Q: The target is tubulin-specific chaperone A from Bdelloidea: MTDKLKDLKVKTGVAKRTWKEYLSYKKEYDNEKRRVEKMTNEGRDEYDLKKAQEVLKETESMISHTKSSFIKAWKDFQDVYNAATNDDTLKQSKEYEEAQKVRDDLDKAQQEDRAVQA

The starting minibinder is: SRELSPEDRQYYKERENRIVLFFFLNALAAMPGDYDPSEEEEAEFRRLLAEGDFASPEEAMAALAALFERRRAA

Structure prediction before any mutation:
Amino acid sequence: MTDKLKDLKVKTGVAKRTWKEYLSYKKEYDNEKRRVEKMTNEGRDEYDLKKAQEVLKETESMISHTKSSFIKAWKDFQDVYNAATNDDTLKQSKEYEEAQKVRDDLDKAQQEDRAVQA
Amino acid sequence: SRELSPEDRQYYKERENRIVLFFFLNALAAMPGDYDPSEEEEAEFRRLLAEGDFASPEEAMAALAALFERRRAA
């Protein structure tokens, strides 16, 4: 595998993985928030509630960490992908085909995410 | 501390493992040479964490690093 082909494959994978983790922690945050609310309303043990609150706070920070990681991975991916568009050999590869699909999927996903946060 | 149900204990363990793995993989991606594991390699990391009993996230991280280094040396 050429260095450029490997770089494209790696950057594609990192962007895809960091986005997946970002979405996962957003979902976990909602789940854990509901769990803390339920425990509070039920008057659960103070130690159990404190642990659940720590988990909720940790999940919130993981949303921030995964988003920051994705932003860097997305920029690195775009740089490599855009350079690959000018390379006829790379454009024939399976790695480029996957990168194109990921670019399209993540472009759409980011637009949808910004619309929800607006 | 009270004894957690098997489901709760598993939930908190899986959660901790995901966080450890995320930071481990980020550290690999930041290394020279841009490393991103294959699906098979990632599954191996997940299995190590799932089967392990680590006293801390640091111990779990060290176990992942050791596995990674063994795979590279092979």
């Amino acid at each position: 595998m050429t260095d450029k082909l490997k770089d494209l494959k790696v950057k594609t994978g990192v962007a895809k993985r960091t986005w997946k983790e970002y979405l996962s922690y957003k979902k976990e945050y909602d789940n854990e928030k509901r769990r803390v609310e339920k425990m509070t309303n039920e008057g659960r043990d103070e130690y159990d509630l404190k642990k659940a609150q720590e988990v909720l706070k940790e999940t919130e920070s993981m949303i921030s960490h995964t988003k920051s990681s994705f932003i860097k991975a997305w920029k690195d991916f775009q740089d490599v992908y855009n350079a690959a568009t000018n390379d006829d050999t790379l454009k024939q590869s399976k790695e480029y085909e996957e990168a194109q699909k990921v670019r399209d999927d993540l472009d759409k996903a980011q637009q949808e995410d910004r619309a929800v946060q607006a | 501390s009270r004894e957690l149900s098997p489901e709760d204990r598993q939930y908190y363990k899986e959660r901790e493992n995901r966080i450890v793995l995320f930071f481990f993989l980020n550290a690999l991606a930041a290394m020279p040479g841009d490393y991103d594991p294959s699906e098979e390699e990632e599954a191996e990391f997940r299995r190590l964490l799932a089967e392990g009993d680590f006293a801390s996230p640091e111990e779990a991280m060290a176990a992942l690093a050791a596995l990674f280094e063994r795979r590279r040396a092979a």

Every structure and effect on binding here is a model's prediction, untested by any assay.

Binder Asn17, in helix 1, has no steady contact with the target. How should the N17P variant rank against the starting design?

A: Below it in predicted binding. Proline makes no steady contact either. It lacks the backbone NH that a helix uses for hydrogen bonding, so it probably disturbs helix 1.

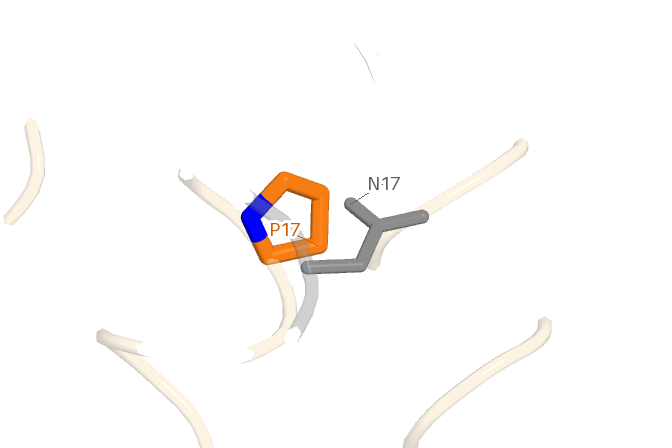
N17P is shown with the old side chain gray and the new one orange; target residues, blue in other close-ups, are too distant to appear. Dashes in these pictures mark polar contacts in a single prediction; the description keeps to bonds found in a majority of the models.

Q: Binder Arg18, in helix 1, forms a salt bridge with target Glu28, hydrogen-bonds to Ser24 and rests against Tyr25. Would binding be better or worse after R18Y?

A: Worse, the model suggests. The tyrosine hydrogen-bonds to target Glu21 and Ser24 and lies against Glu21 and Tyr25, but the salt bridge is gone. This acidic patch seems to prefer a positive charge.

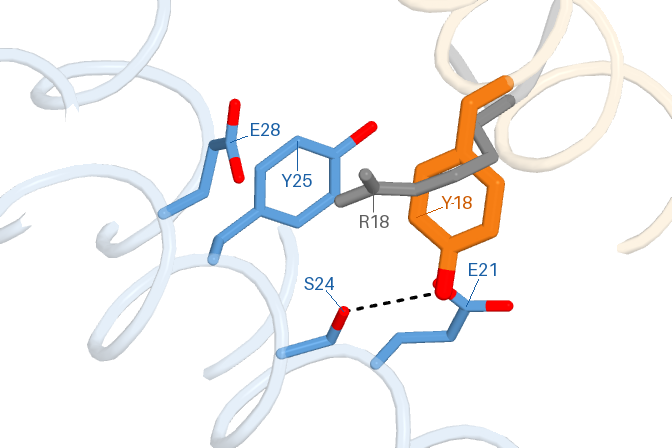
R18Y is shown with target Glu21, Ser24, Tyr25 and Glu28.

Q: Would R18F, replacing that same salt-bridging arginine, compromise the binder's hold?

A: Yes, the predicted hold weakens. Phenylalanine keeps only the contact with target Tyr25. Both aromatic swaps give up the bridge to Glu28, which points to charge as the reason to keep binder Arg18.

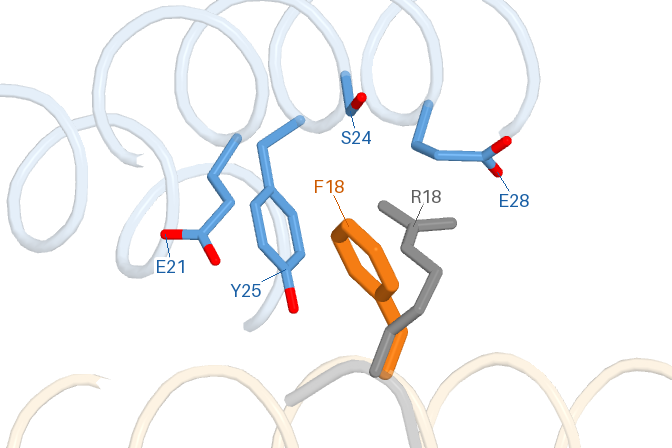
R18F is shown with target Glu21, Ser24, Tyr25 and Glu28.

Q: Binder Phe23, in helix 1, sits against target Met62 and His65. Where should F23I rank against the starting design?

A: Lower in modelled binding. Isoleucine only grazes His65 and loses Met62. The shorter, branched side chain probably cannot cover the surface that the ring reaches.

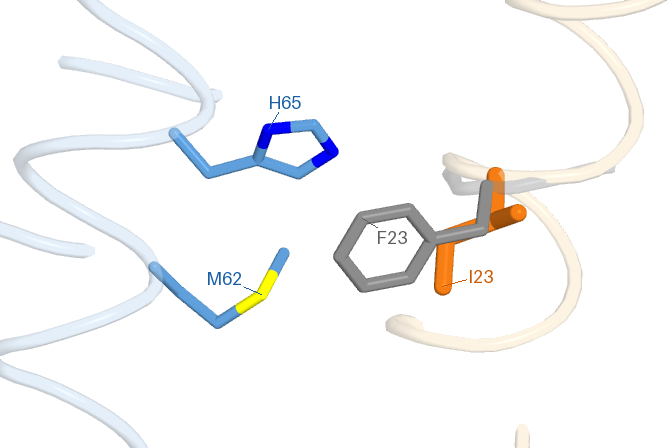
F23I is shown with target Met62 and His65.

Q: Binder Arg15, in helix 1, touches target Val55, forms a salt bridge with Glu58 and hydrogen-bonds to Thr59. Would the design bind better or worse after R15M?

A: Neither; predicted binding is similar, so arginine stays. Methionine trades those contacts for one with target Glu28. Elsewhere, binder Arg2 pairs with target Asp45, and binder Tyr12 settles against target Arg35. These gains may offset the losses.

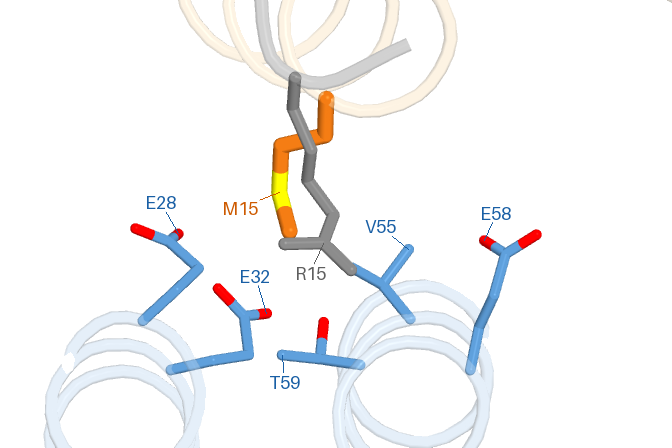
R15M is shown with target Glu28, Glu32, Val55, Glu58 and Thr59.

Q: Would R15H, at that same site facing target Val55, Glu58 and Thr59, loosen the hold?

A: Unlikely; the hold is predicted to tighten, and this becomes the best design so far. Histidine fits against Val55 and Thr59 and hydrogen-bonds to Glu58. Binder Tyr11 and Tyr12 gain packing against target Glu32 and Arg35, respectively. A compact polar ring may let the helix seat more snugly while retaining partners that methionine gives up.

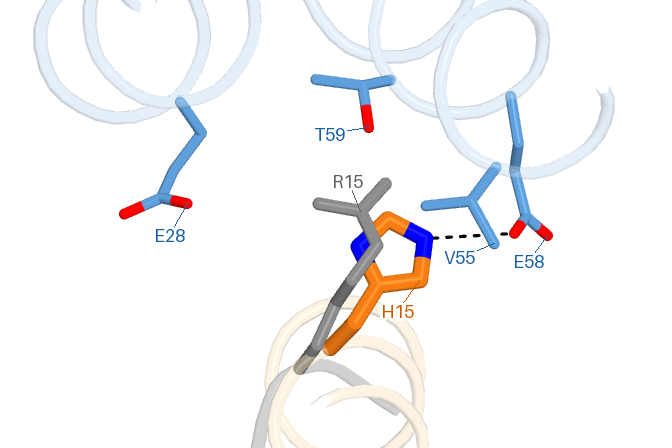
R15H is shown with target Glu28, Val55, Glu58 and Thr59.

Q: Binder Asp34, in a loop, touches target Val10 and forms a salt bridge with Lys11, but lies near the like-charged Asp7. How should adding D34V rank against R15H alone?

A: Level in computed binding, so it is not kept. Valine contacts only Val10. Losing an attraction and a repulsion together may roughly cancel out.

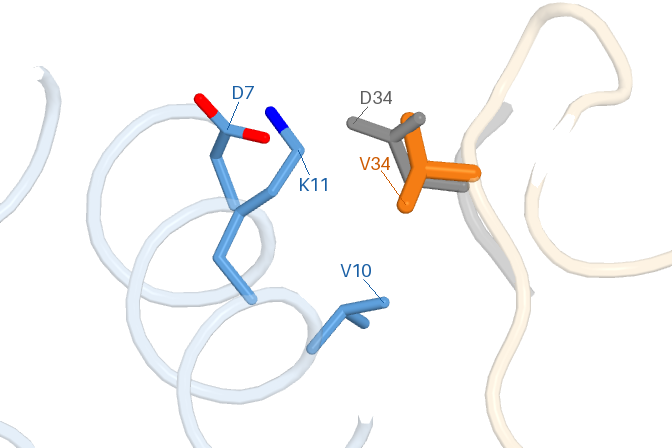
D34V is shown with target Asp7, Val10 and Lys11.

Q: Binder Leu4, in the loop before helix 1, just brushes target Tyr47 and Asp48. Would the design bind more or less tightly with L4I?

A: Binding is expected to be similar, and leucine stays. Isoleucine finds no lasting contact, suggesting that this position contributes little.

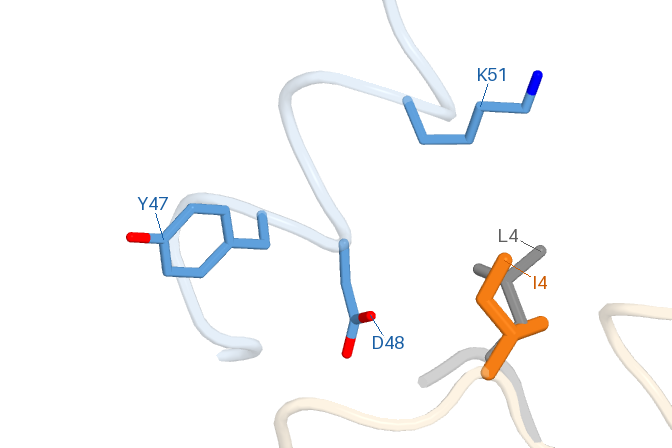
L4I is shown with target Tyr47, Asp48 and Lys51.

Q: Binder Leu25, in helix 1, leans on target Arg17. Is L25Q likely to weaken the hold?

A: No, the modelled hold stays about the same, and the swap is set aside. Glutamine still lies against Arg17, so that contact apparently tolerates a polar side chain. Binder Asn26 gains a hydrogen bond to target Arg17, while binder Phe22 loses touch with target His65 and Ser69.

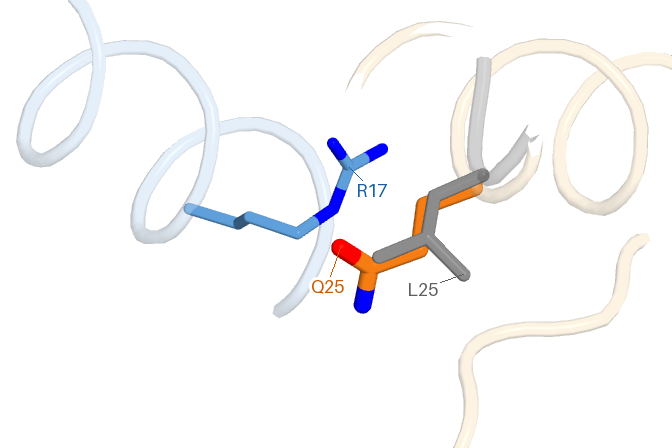
L25Q is shown with target Arg17.

Q: Binder Ala29, in helix 1, touches target Val14. Where does A29R stand against the best design so far?

A: Level in predicted binding, so alanine remains. Arginine keeps the Val14 contact but brings its positive charge near target Arg17, which leaves binder Leu25 and engages binder Pro37 and Glu42. Those new interactions may balance the repulsion.

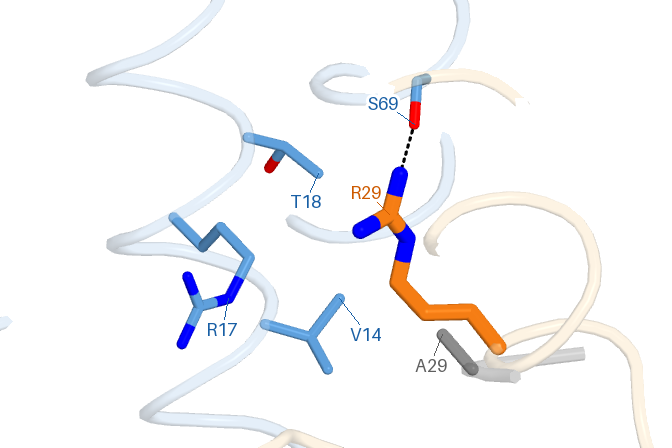
A29R is shown with target Val14, Arg17, Thr18 and Ser69.

Q: Binder Asp8, in helix 1, forms salt bridges with target Arg35 and Arg44, close to the like-charged Asp48. Would the design bind better or worse after D8E?

A: Neither, by the prediction, and aspartate stays. Glutamate keeps both bridges and avoids Asp48 without a clear benefit. Either acid seems able to serve the two arginines.

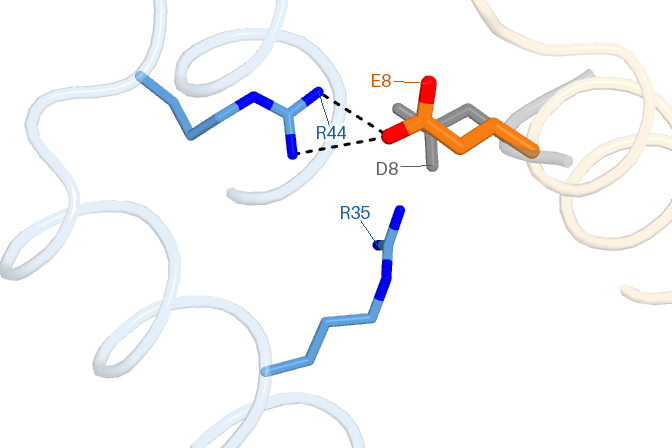
D8E is shown with target Arg35 and Arg44.

Q: Would L4P compromise the hold, given binder Leu4's faint contact with target Tyr47 and Asp48?

A: Unlikely; the computed hold is much the same, and leucine is retained. Proline makes no steady contact and is probably tolerated because this position lies outside the helix.

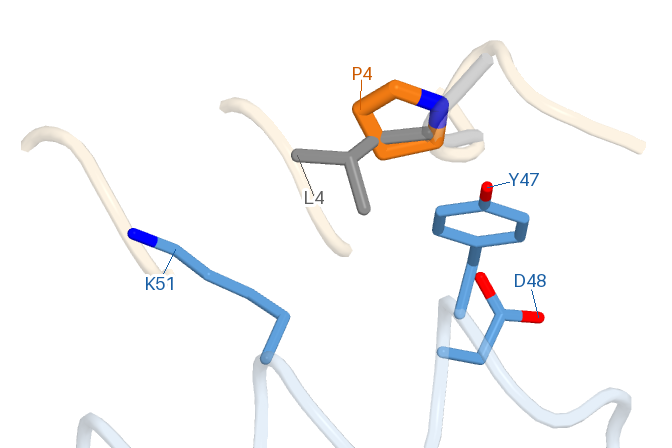
L4P is shown with target Tyr47, Asp48 and Lys51.

Q: Binder Ile19, in helix 1, lies against target Tyr25, Glu58 and Met62, with a backbone hydrogen bond to Tyr25. How should I19K rank against the best design so far?

A: Above it in predicted binding, so R15H/I19K is carried forward. Lysine keeps the backbone bond and the packing against Glu58 and Met62, and adds a salt bridge to Glu58. Its long carbon chain probably stands in for isoleucine while its charged tip complements the acid. That apparently outweighs binder Tyr11 losing its contacts with target Glu32.

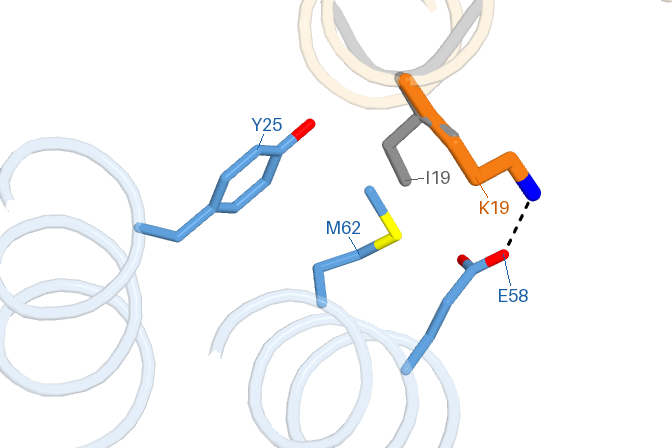
I19K is shown with target Tyr25, Glu58 and Met62.

Q: Binder Phe22, in helix 1, nestles among target Glu21, Met62, His65, Thr66 and Ser69. Would the design bind better or worse after F22L?

A: Worse, according to the model. Leucine touches target Glu21, Tyr25 and Met62 but misses His65, Thr66 and Ser69, and binder Asn26 loses its hydrogen bond to target Ser69. Filling this site seems to take the larger ring.

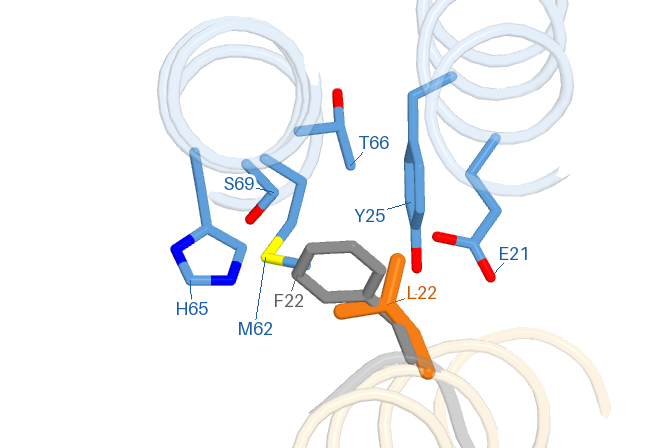
F22L is shown with target Glu21, Tyr25, Met62, His65, Thr66 and Ser69.

Q: Binder Asp34 still pairs with target Lys11, beside Val10 and Asp7. Would D34Y undermine the hold?

A: Yes, a weaker hold is predicted. Tyrosine only skims target Lys6 and Val10, so it probably gives up the salt bridge for too little in return.

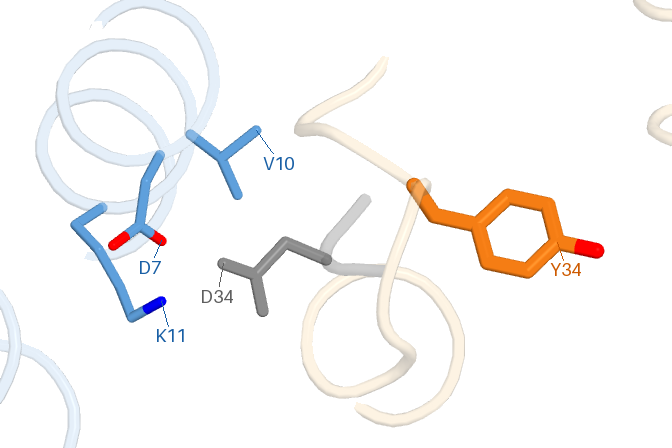
D34Y is shown with target Asp7, Val10 and Lys11.

Q: D34G removes that side chain from beside target Asp7, Val10 and Lys11 altogether. How should it rank against R15H/I19K?

A: Higher in modelled binding, making R15H/I19K/D34G the best design so far. Glycine has only a glancing contact with Val10, so new contacts do not explain the gain. Relief from Asp7's charge may help, but valine offers that too, so glycine's small size or backbone freedom is the likelier reason.

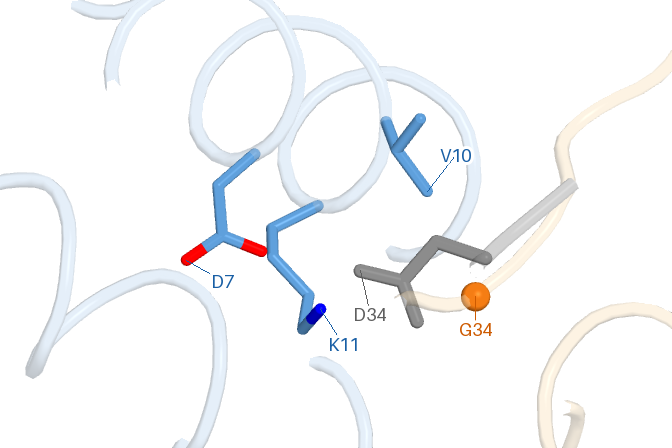
D34G is shown with target Asp7, Val10 and Lys11.

Q: With binder Gly34 hardly reaching target Val10, would binding be better or worse after G34I?

A: Far worse, in the prediction, although isoleucine presses against target Asp7 and Val10. The added contact does not account for that result; a bulky, branched residue may restrict a loop shape that glycine allows.

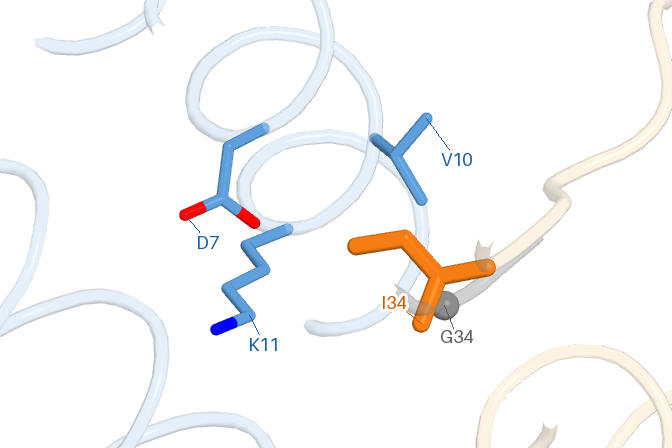
G34I is shown with target Asp7, Val10 and Lys11.

Q: Binder Lys19 pairs with target Glu58, touches Met62 and has a backbone hydrogen bond to Tyr25. Would K19P compromise the hold?

A: Yes, the expected hold is far weaker. Proline retains only the Met62 contact, and binder Arg18 shifts its salt bridge from target Glu28 to Glu21. Besides removing the lysine's charge, proline probably distorts the main binding helix.

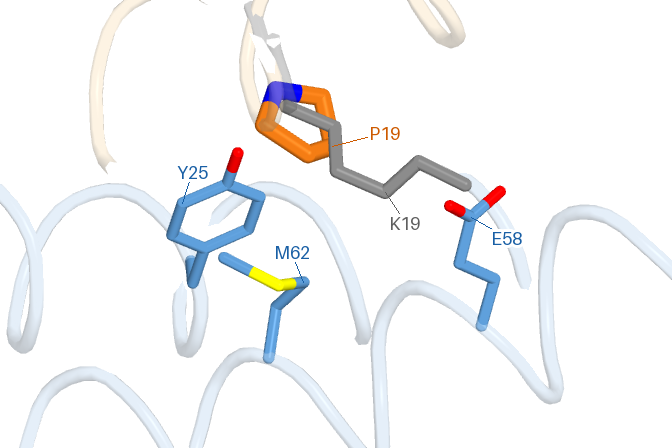
K19P is shown with target Tyr25, Glu58 and Met62.

Q: Which variant is best overall?

A: R15H/I19K/D34G, which is predicted to bind far better than the starting design. Its sequence is: SRELSPEDRQYYKEHENRKVLFFFLNALAAMPGGYDPSEEEEAEFRRLLAEGDFASPEEAMAALAALFERRRAA

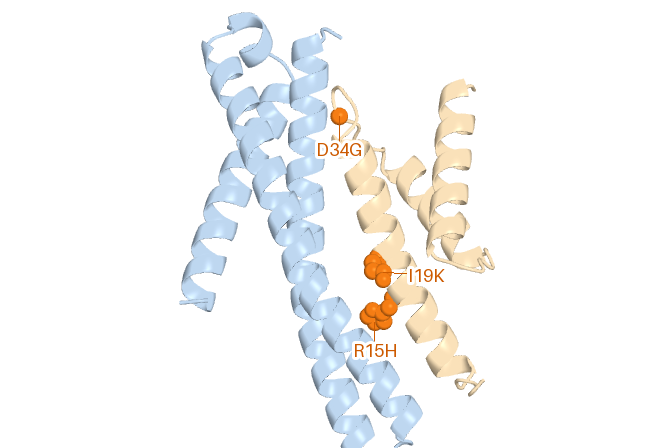
The whole final complex is shown with the target pale blue, the binder pale orange and the R15H/I19K/D34G positions as orange spheres.

Q: What does this target want from a binder?

A: The predictions favor an unbroken helix 1 that combines aromatic packing with complementary charges. Binder Phe22 and Phe23 cover the surface around target Met62 and His65. Positive side chains at binder positions 18 and 19 meet target Glu28 and Glu58, a compact histidine at 15 sits against target Val55, and either acid at 8 pairs with target Arg35 and Arg44. Binder Tyr12, Asn26 and Asp36 also contact the target, though no swap tests them.

In the binder's loop, glycine is favored at 34, while positions 4, 25 and 29 tolerate the swaps tried. The predictions argue against proline within helix 1, aromatics in place of binder Arg18, smaller aliphatic side chains at 22 or 23, and bulky residues such as tyrosine or isoleucine at 34.